Substitutions in a nanobody against a DUF4166 protein

The starting design is a 115-residue nanobody modelled against a DUF4166 domain-containing protein from Alphaproteobacteria. It sits along the target's last strand and tail, reaching across to a nearby helix. All structures and binding effects here are computed rather than measured.

Target: MSVRKPFFKDIFGKNWDSLPTVFRVHYANCPWHDDIVRVSGIMSVWQSPLIRPLEFLFRWTKTLIPVSADQLVARVSFRTKSDRPYFWYDRTILLNDSTEMKFSSYVETVEGNQVIEWTGLGVGWHSSYSFENGRIHLQHLGYRLRIGRVDLPLPVSWLIGKPAAWEEAVSETSFRMEMVIRHPIFGRIYSYSGQFEIEEIELAE

Starting binder: QLQLVESGGGLVQAGGSMRLSCAASRNADFVYEGWHRQAPGKQRELVAKILLVTITYADSVKGRFTISRDNTKNTVYLQMNSLKVEDTAVYYCAAIALETLETYWGQGTQVTVSS

Computed backbone of the complex, before any changes:
Amino acid sequence: MSVRKPFFKDIFGKNWDSLPTVFRVHYANCPWHDDIVRVSGIMSVWQSPLIRPLEFLFRWTKTLIPVSADQLVARVSFRTKSDRPYFWYDRTILLNDSTEMKFSSYVETVEGNQVIEWTGLGVGWHSSYSFENGRIHLQHLGYRLRIGRVDLPLPVSWLIGKPAAWEEAVSETSFRMEMVIRHPIFGRIYSYSGQFEIEEIELAE
Amino acid sequence: QLQLVESGGGLVQAGGSMRLSCAASRNADFVYEGWHRQAPGKQRELVAKILLVTITYADSVKGRFTISRDNTKNTVYLQMNSLKVEDTAVYYCAAIALETLETYWGQGTQVTVSS
Repeated sequence: MSVRKPFFKDIFGKNWDSLPTVFRVHYANCPWHDDIVRVSGIMSVWQSPLIRPLEFLFRWTKTLIPVSADQLVARVSFRTKSDRPYFWYDRTILLNDSTEMKFSSYVETVEGNQVIEWTGLGVGWHSSYSFENGRIHLQHLGYRLRIGRVDLPLPVSWLIGKPAAWEEAVSETSFRMEMVIRHPIFGRIYSYSGQFEIEEIELAE
Repeated sequence: QLQLVESGGGLVQAGGSMRLSCAASRNADFVYEGWHRQAPGKQRELVAKILLVTITYADSVKGRFTISRDNTKNTVYLQMNSLKVEDTAVYYCAAIALETLETYWGQGTQVTVSS
């Protein structure tokens, strides 16, 4: 029988009990339990003209939303499973042409406040979480590549840029967020932002 | 140890009204508070819930039932009006406490609507 402990409790450490309510719910899922938290909201996405020729890569790898658009409807399910130690993000974005794009990723812990978020084709974002001045921050530590059971550093930050993200509570039920990728030469090359509302919580018994 | 205690069930004639109460054994911040019911031979179904500040009702009870909370008494209520025979079931309250992120269930209270 697995003890219920939120996946992110040790990630936020001392700050866990002081997180705004919306984040205690957003990050509530416990590994080894079938928990679901759902949010929905509106997003805006921007991409630099410099990276638009690479849209096919984003679409193929399912790592980034491959359009520039405002007011996209987005739904995110935060999920944990009874037979796995991971935290899943299952994203559905309704594009302007009424097609849906789905992106899934999963997070595993490394040490301390560090995690790796794995996306398609075994590409991982190594990052650290912090809570400062009312914002949750995700700071870039590098990229990783997973082949089978092997994780390798992927030293391409200088080439494809460094992501950073933040989240901030708007109310007890809503939060806003932004992610930006900055290239050392070209500056900001990609960003998205949005505001989300919690719509559902199902914690397994 | 947080416990939920339902009260207010019983027998009522169709068209009547009844109020169920669910008292928590101590003060707690809740992220979810809800009423569920289970008729004989059927699966437990959601009746009404308060998710943080958002209230949602099952379609079968919209306009007839009202969920509310009295913070001073640590109690959530289900006001049931215009009762129908098909509302007959055991009614359970459920809550998720913010500090534990665990689901707590009450013992259930029988509601019987006679024609």

Numbering is sequential along each chain, with no antibody scheme. In the binder's CDR1, V31 touches target V25 and Y32 touches target I201. In CDR2, K49 forms a salt bridge with target E200, and L51 lies along the same strand. In CDR3, I96 meets target I201 and L203, while the loop's backbone hydrogen-bonds to target R4 and R24. Each mutant is made from, and compared with, the best design so far, called the incumbent.

Problem: Binder V31 rests against target V25. Which is predicted to bind more tightly, the V31→P mutant or the incumbent?

Solution: The mutant, by far, and it becomes the incumbent. Proline keeps target V25 and adds I201, while binder Y32 and H36 gain target L203 and several hydrogen bonds rearrange. The rigid ring may steady CDR1 against this hydrophobic surface.

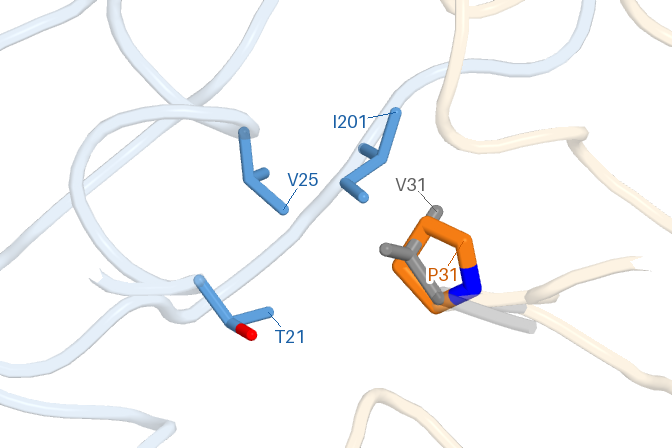
V31→P beside target T21, V25 and I201, with the old side chain gray, the new one orange and target residues blue. Each close-up shows one of several predicted models, with close polar atoms joined by dashes; some don't hold up in repeat predictions, and the text doesn't count them.

Problem: Binder Y32 touches target L203, and binder L51 spans target I198 to I201. Is complex formation favoured or disfavoured by Y32→F + L51→I?

Solution: Strongly disfavoured in the prediction, with no reliable placement of the binder. The pair alone cannot show which substitution is responsible.

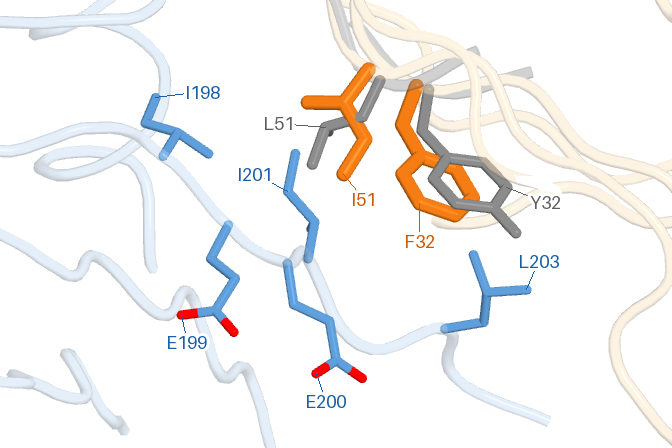
Y32→F + L51→I, overlaid on the incumbent's pose near target I198 to I201 and L203.

Problem: If the binder carried only Y32→F, at its contact with target L203, would binding get stronger?

Solution: No, predicted binding weakens greatly and the pose becomes uncertain. Only a hydroxyl is removed, so a polar tip may matter, although the contacts reveal no partner for it.

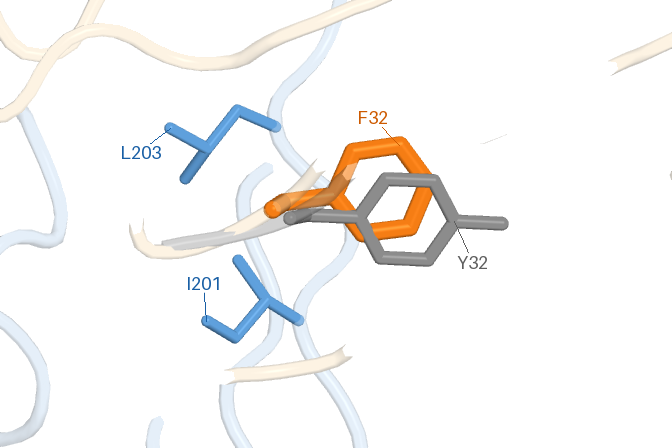
Y32→F beside target I201 and L203.

Problem: Binder L51 lies along target I198 to I201. How would binding shift with L51→Y?

Solution: It would be expected to weaken sharply. No dependable complex emerges, perhaps because tyrosine is too bulky for leucine's place against the strand.

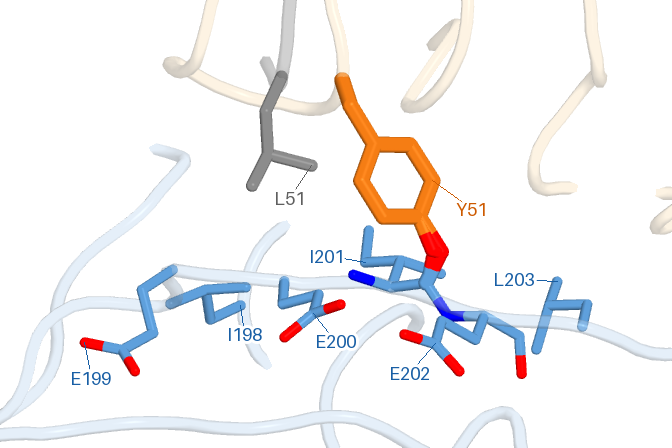
L51→Y beside target I198 to L203.

Problem: Y32→I replaces the binder ring that touches target L203. Does it leave affinity intact?

Solution: No, predicted affinity drops steeply, and the pose is unresolved. As with phenylalanine, hydrophobicity alone seems insufficient here.

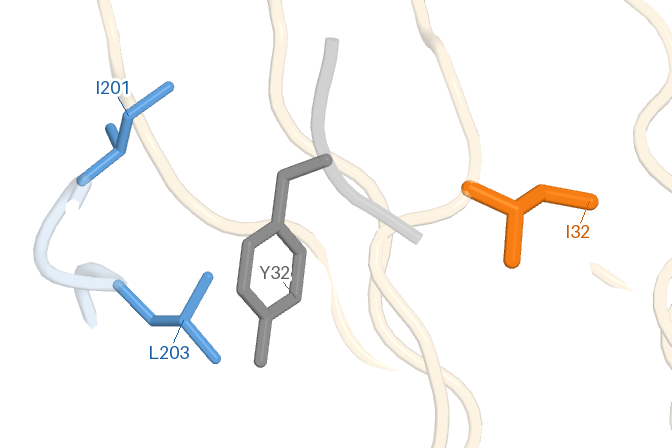
Y32→I, overlaid on the incumbent's pose near target I201 and L203.

Problem: Binder T100 leans on target R4 and makes a backbone hydrogen bond to it. Which binds more tightly, the T100→W mutant or the incumbent?

Solution: The incumbent is predicted to. Tryptophan only grazes R4, without the hydrogen bond, and binder Y32 and H36 lose target L203. Its bulk probably displaces the loop.

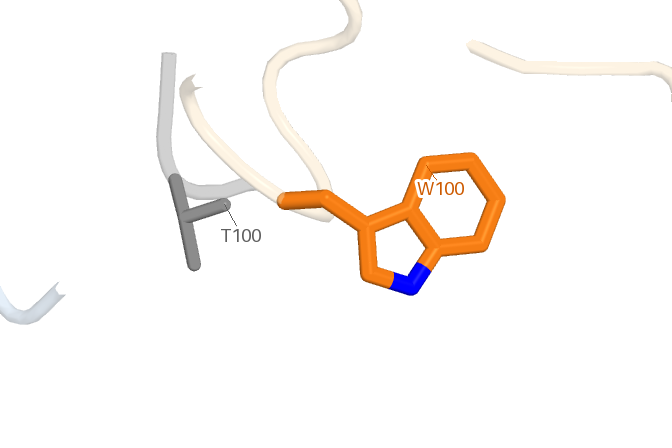
T100→W, with the earlier binder overlaid on the mutant's pose.

Problem: In the incumbent, K49 only brushes target E199 and E200. Does K49→T favour or disfavour complex formation?

Solution: It is computed to disfavour it heavily, leaving no trustworthy pose. A long, positive side chain may complement these glutamates even without close contact.

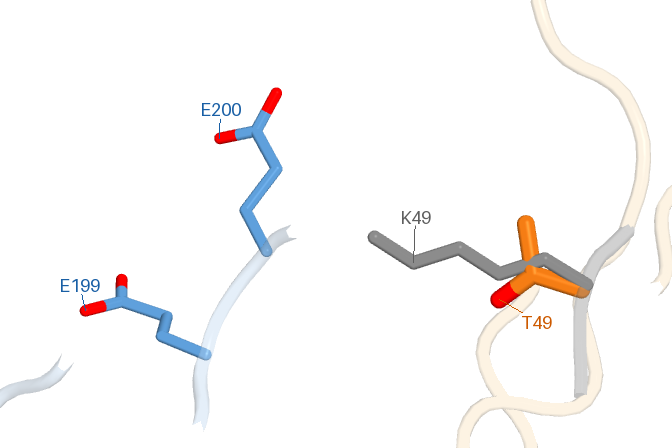
K49→T, overlaid on the incumbent's pose near target E199 and E200.

Problem: Binder T103 touches target L203 and A204, hydrogen-bonding to the latter's backbone. Would T103→R make binding stronger?

Solution: No, modelled binding is far weaker, with no settled arrangement. Arginine is probably too long to reproduce threonine's close approach to the backbone.

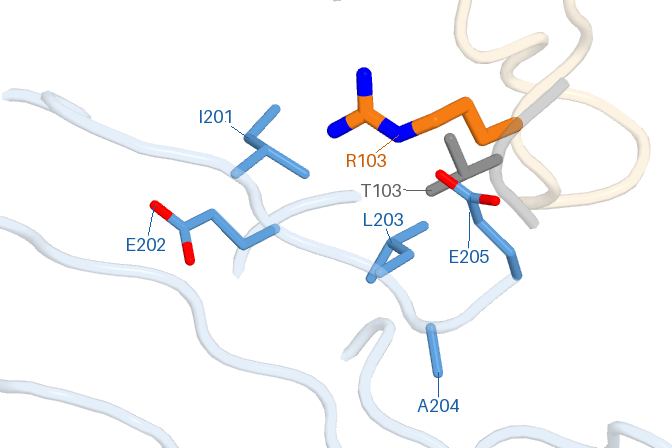
T103→R beside target I201 to E205.

Problem: Binder V53 makes glancing contact with target E172 and T173. How would binding shift with V53→Q?

Solution: It is predicted to weaken greatly, and the binder cannot be placed reliably. Valine's slight contacts do not explain so large an effect.

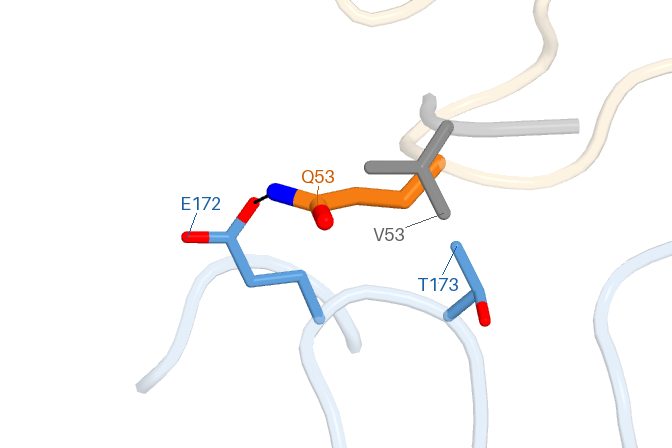
V53→Q beside target E172 and T173.

Problem: Binder T100 and L101 both make backbone hydrogen bonds to target R4, and L101 also touches target A28 and N29. Does T100→Q + L101→Q leave affinity intact?

Solution: No, computed affinity falls sharply, with no clear binding mode. Losing leucine's hydrophobic contact may contribute, but neither substitution is tested alone.

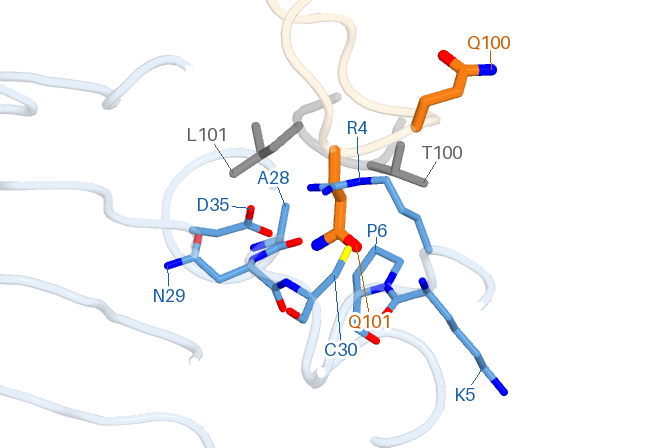
T100→Q + L101→Q, overlaid on the incumbent's pose near target R4, A28 and N29.

Problem: T103→D changes the binder residue bonded to target A204's backbone. Which binds more tightly, mutant or incumbent?

Solution: The incumbent, by a wide predicted margin, and the mutant's pose is uncertain. Charged aspartate cannot donate a hydrogen bond as threonine can, which may account for the loss.

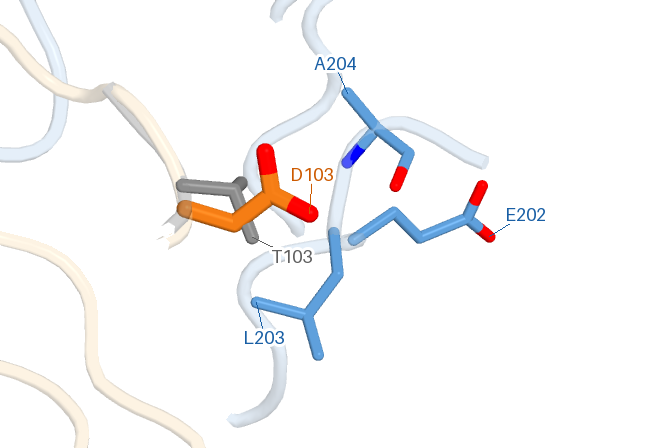
T103→D beside target E202, L203 and A204.

Problem: Binder L101 contacts target R4, A28 and N29, and binder E102 lies against R4. Is complex formation favoured or disfavoured by L101→F + E102→Q?

Solution: Favoured in the prediction, and both substitutions enter the incumbent. Phenylalanine keeps leucine's contacts and adds target D35, V37 and I201, while glutamine stays against R4. The ring may fill the space better, though the credit cannot be divided.

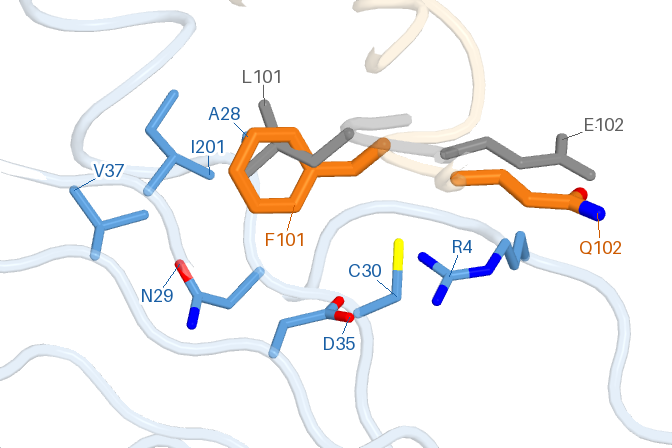
L101→F + E102→Q among target R4, A28, N29, D35, V37 and I201.

Problem: Binder F101 now touches target A28, N29, D35, V37 and I201. Would F101→W strengthen binding?

Solution: No, predicted binding stays about the same, so phenylalanine remains. Tryptophan reaches target V25, C30 and L203 and hydrogen-bonds to N29, but leaves D35 and V37. Binder Y32 and H36 lose target L203, and binder R44 loses its salt bridge to target E205. Gains and losses appear to cancel.

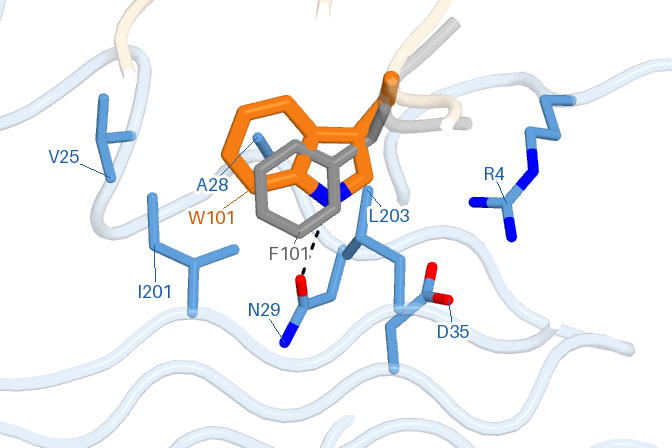
F101→W among target R4, V25, A28, N29, I201 and L203.

Problem: Binder V53 skims target E172 and T173, while binder E99 has no lasting target contact. How would binding shift with V53→S + E99→S?

Solution: It is expected to weaken greatly. The serines only brush target T173 and R24, respectively, and the links from binder Y32, H36 and R44 to the target's tail disappear. Position 53 may dislike polar residues, but E99→S could also be responsible.

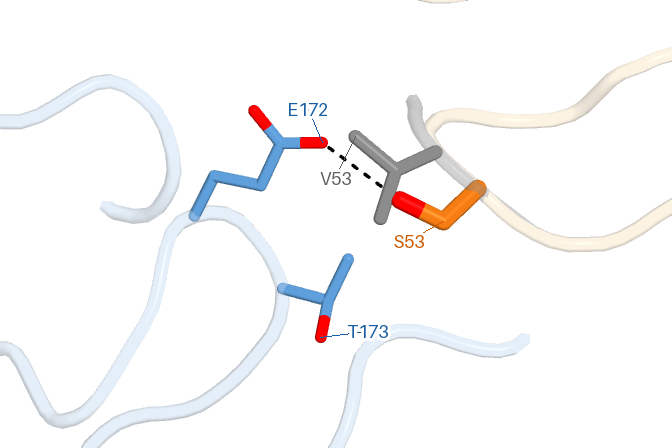
V53→S beside target E172 and T173.

Problem: Binder T103 still touches target L203 and bonds to A204's backbone. Does T103→L leave affinity intact?

Solution: No, predicted affinity drops. Leucine keeps L203 but loses A204, and binder Y32, H36 and R44 let go of the tail. Together with arginine and aspartate, this suggests a need for threonine's small, hydroxyl-bearing side chain.

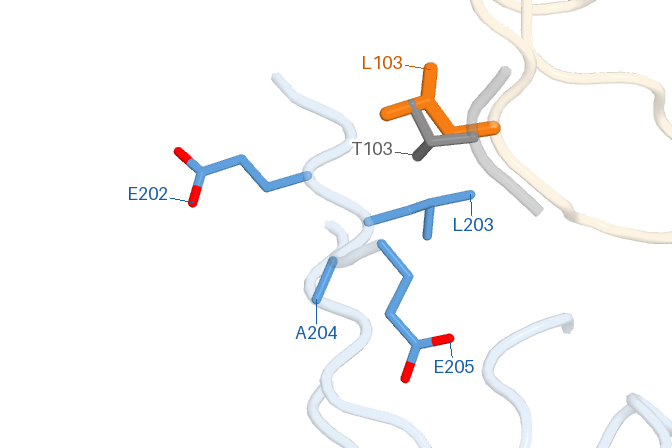
T103→L beside target E202 to E205.

Problem: Binder F101 lies among target A28, N29, D35, V37 and I201. Which binds more tightly, the F101→Y mutant or the incumbent?

Solution: Neither; their predicted binding looks equivalent, and the incumbent stays. Tyrosine instead meets target P6, W16 and C30, hydrogen-bonding to W16, while binder contacts with target L203 and E205 are partly lost. This position seems to accept various aromatic rings.

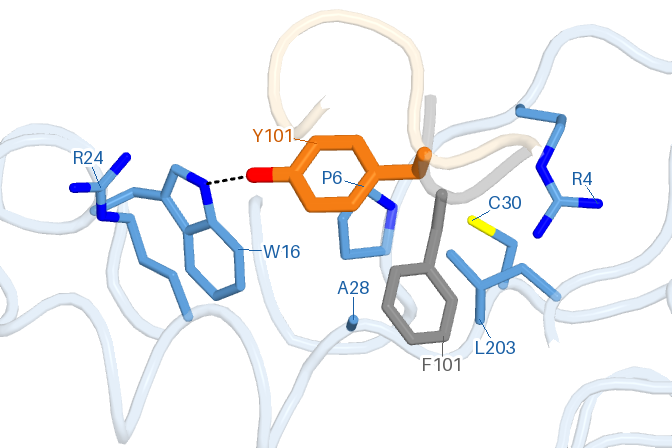
F101→Y among target R4, P6, W16, A28 and C30.

Problem: Binder Y32 rests on target L203. Is complex formation favoured or disfavoured by Y32→K?

Solution: Disfavoured, as modelled. Lysine forms a salt bridge with target E200 and bonds to I201's backbone, but binder H36, R44 and L98 lose target L203, E205 and V25, respectively. New polar bonds apparently cannot replace the fit of a ring with a polar tip.

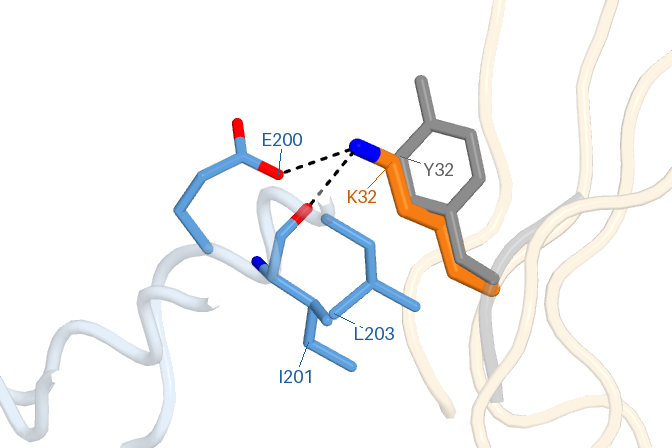
Y32→K beside target E200, I201 and L203.

Problem: Binder I96 touches target I201 and L203. If the binder carried I96→F, would binding get stronger?

Solution: Yes, predicted binding strengthens, and this mutant becomes the incumbent. Phenylalanine spans target A28 and I201, and binder Y32 gains I201 too. Binder F101 trades target N29 and D35 for P6, and binder T100 loses its bond to target R4. Fuller hydrophobic packing plausibly outweighs the losses.

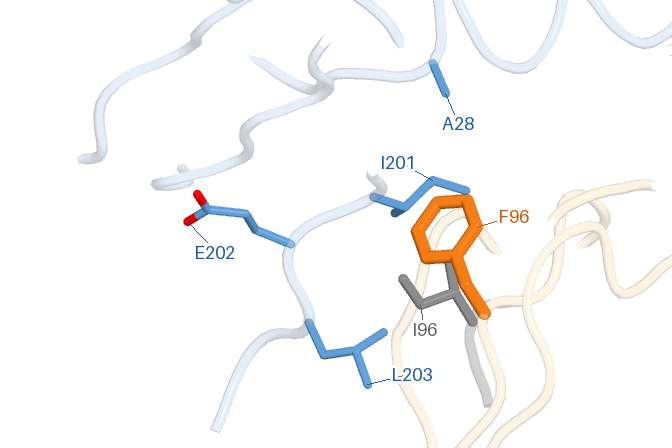
I96→F beside target A28, I201, E202 and L203.

The best design carries V31→P + I96→F + L101→F + E102→Q and is predicted to bind far better than the start, with a confidently modelled interface.

Final binder: QLQLVESGGGLVQAGGSMRLSCAASRNADFPYEGWHRQAPGKQRELVAKILLVTITYADSVKGRFTISRDNTKNTVYLQMNSLKVEDTAVYYCAAFALETFQTYWGQGTQVTVSS

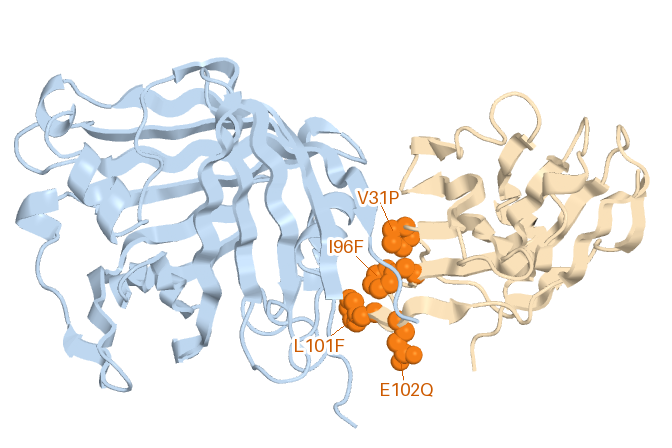
The final complex, with the target pale blue, the binder pale orange and side chains that differ from the start as orange spheres.

The predictions favour a binder that covers the target's hydrophobic V25, A28, I201 and L203. On the binder, that means proline at 31, tyrosine at 32, leucine at 51, phenylalanine at 96 and an aromatic ring at 101, tested only alongside Q102. Polar contacts surround this core: binder D29, R44 and K49 pair with target R24, E205 and E200, respectively, the backbone of binder F101 holds target R4, and binder T103 bonds to target A204's backbone.

They disfavour large rings at binder positions 51 and 100, glutamine at 53, threonine in place of K49, and every replacement tried for Y32 or T103. Added bulk appears useful at 96 and tolerable at 101, while the side chains along the target's strand and tail otherwise leave little room for change.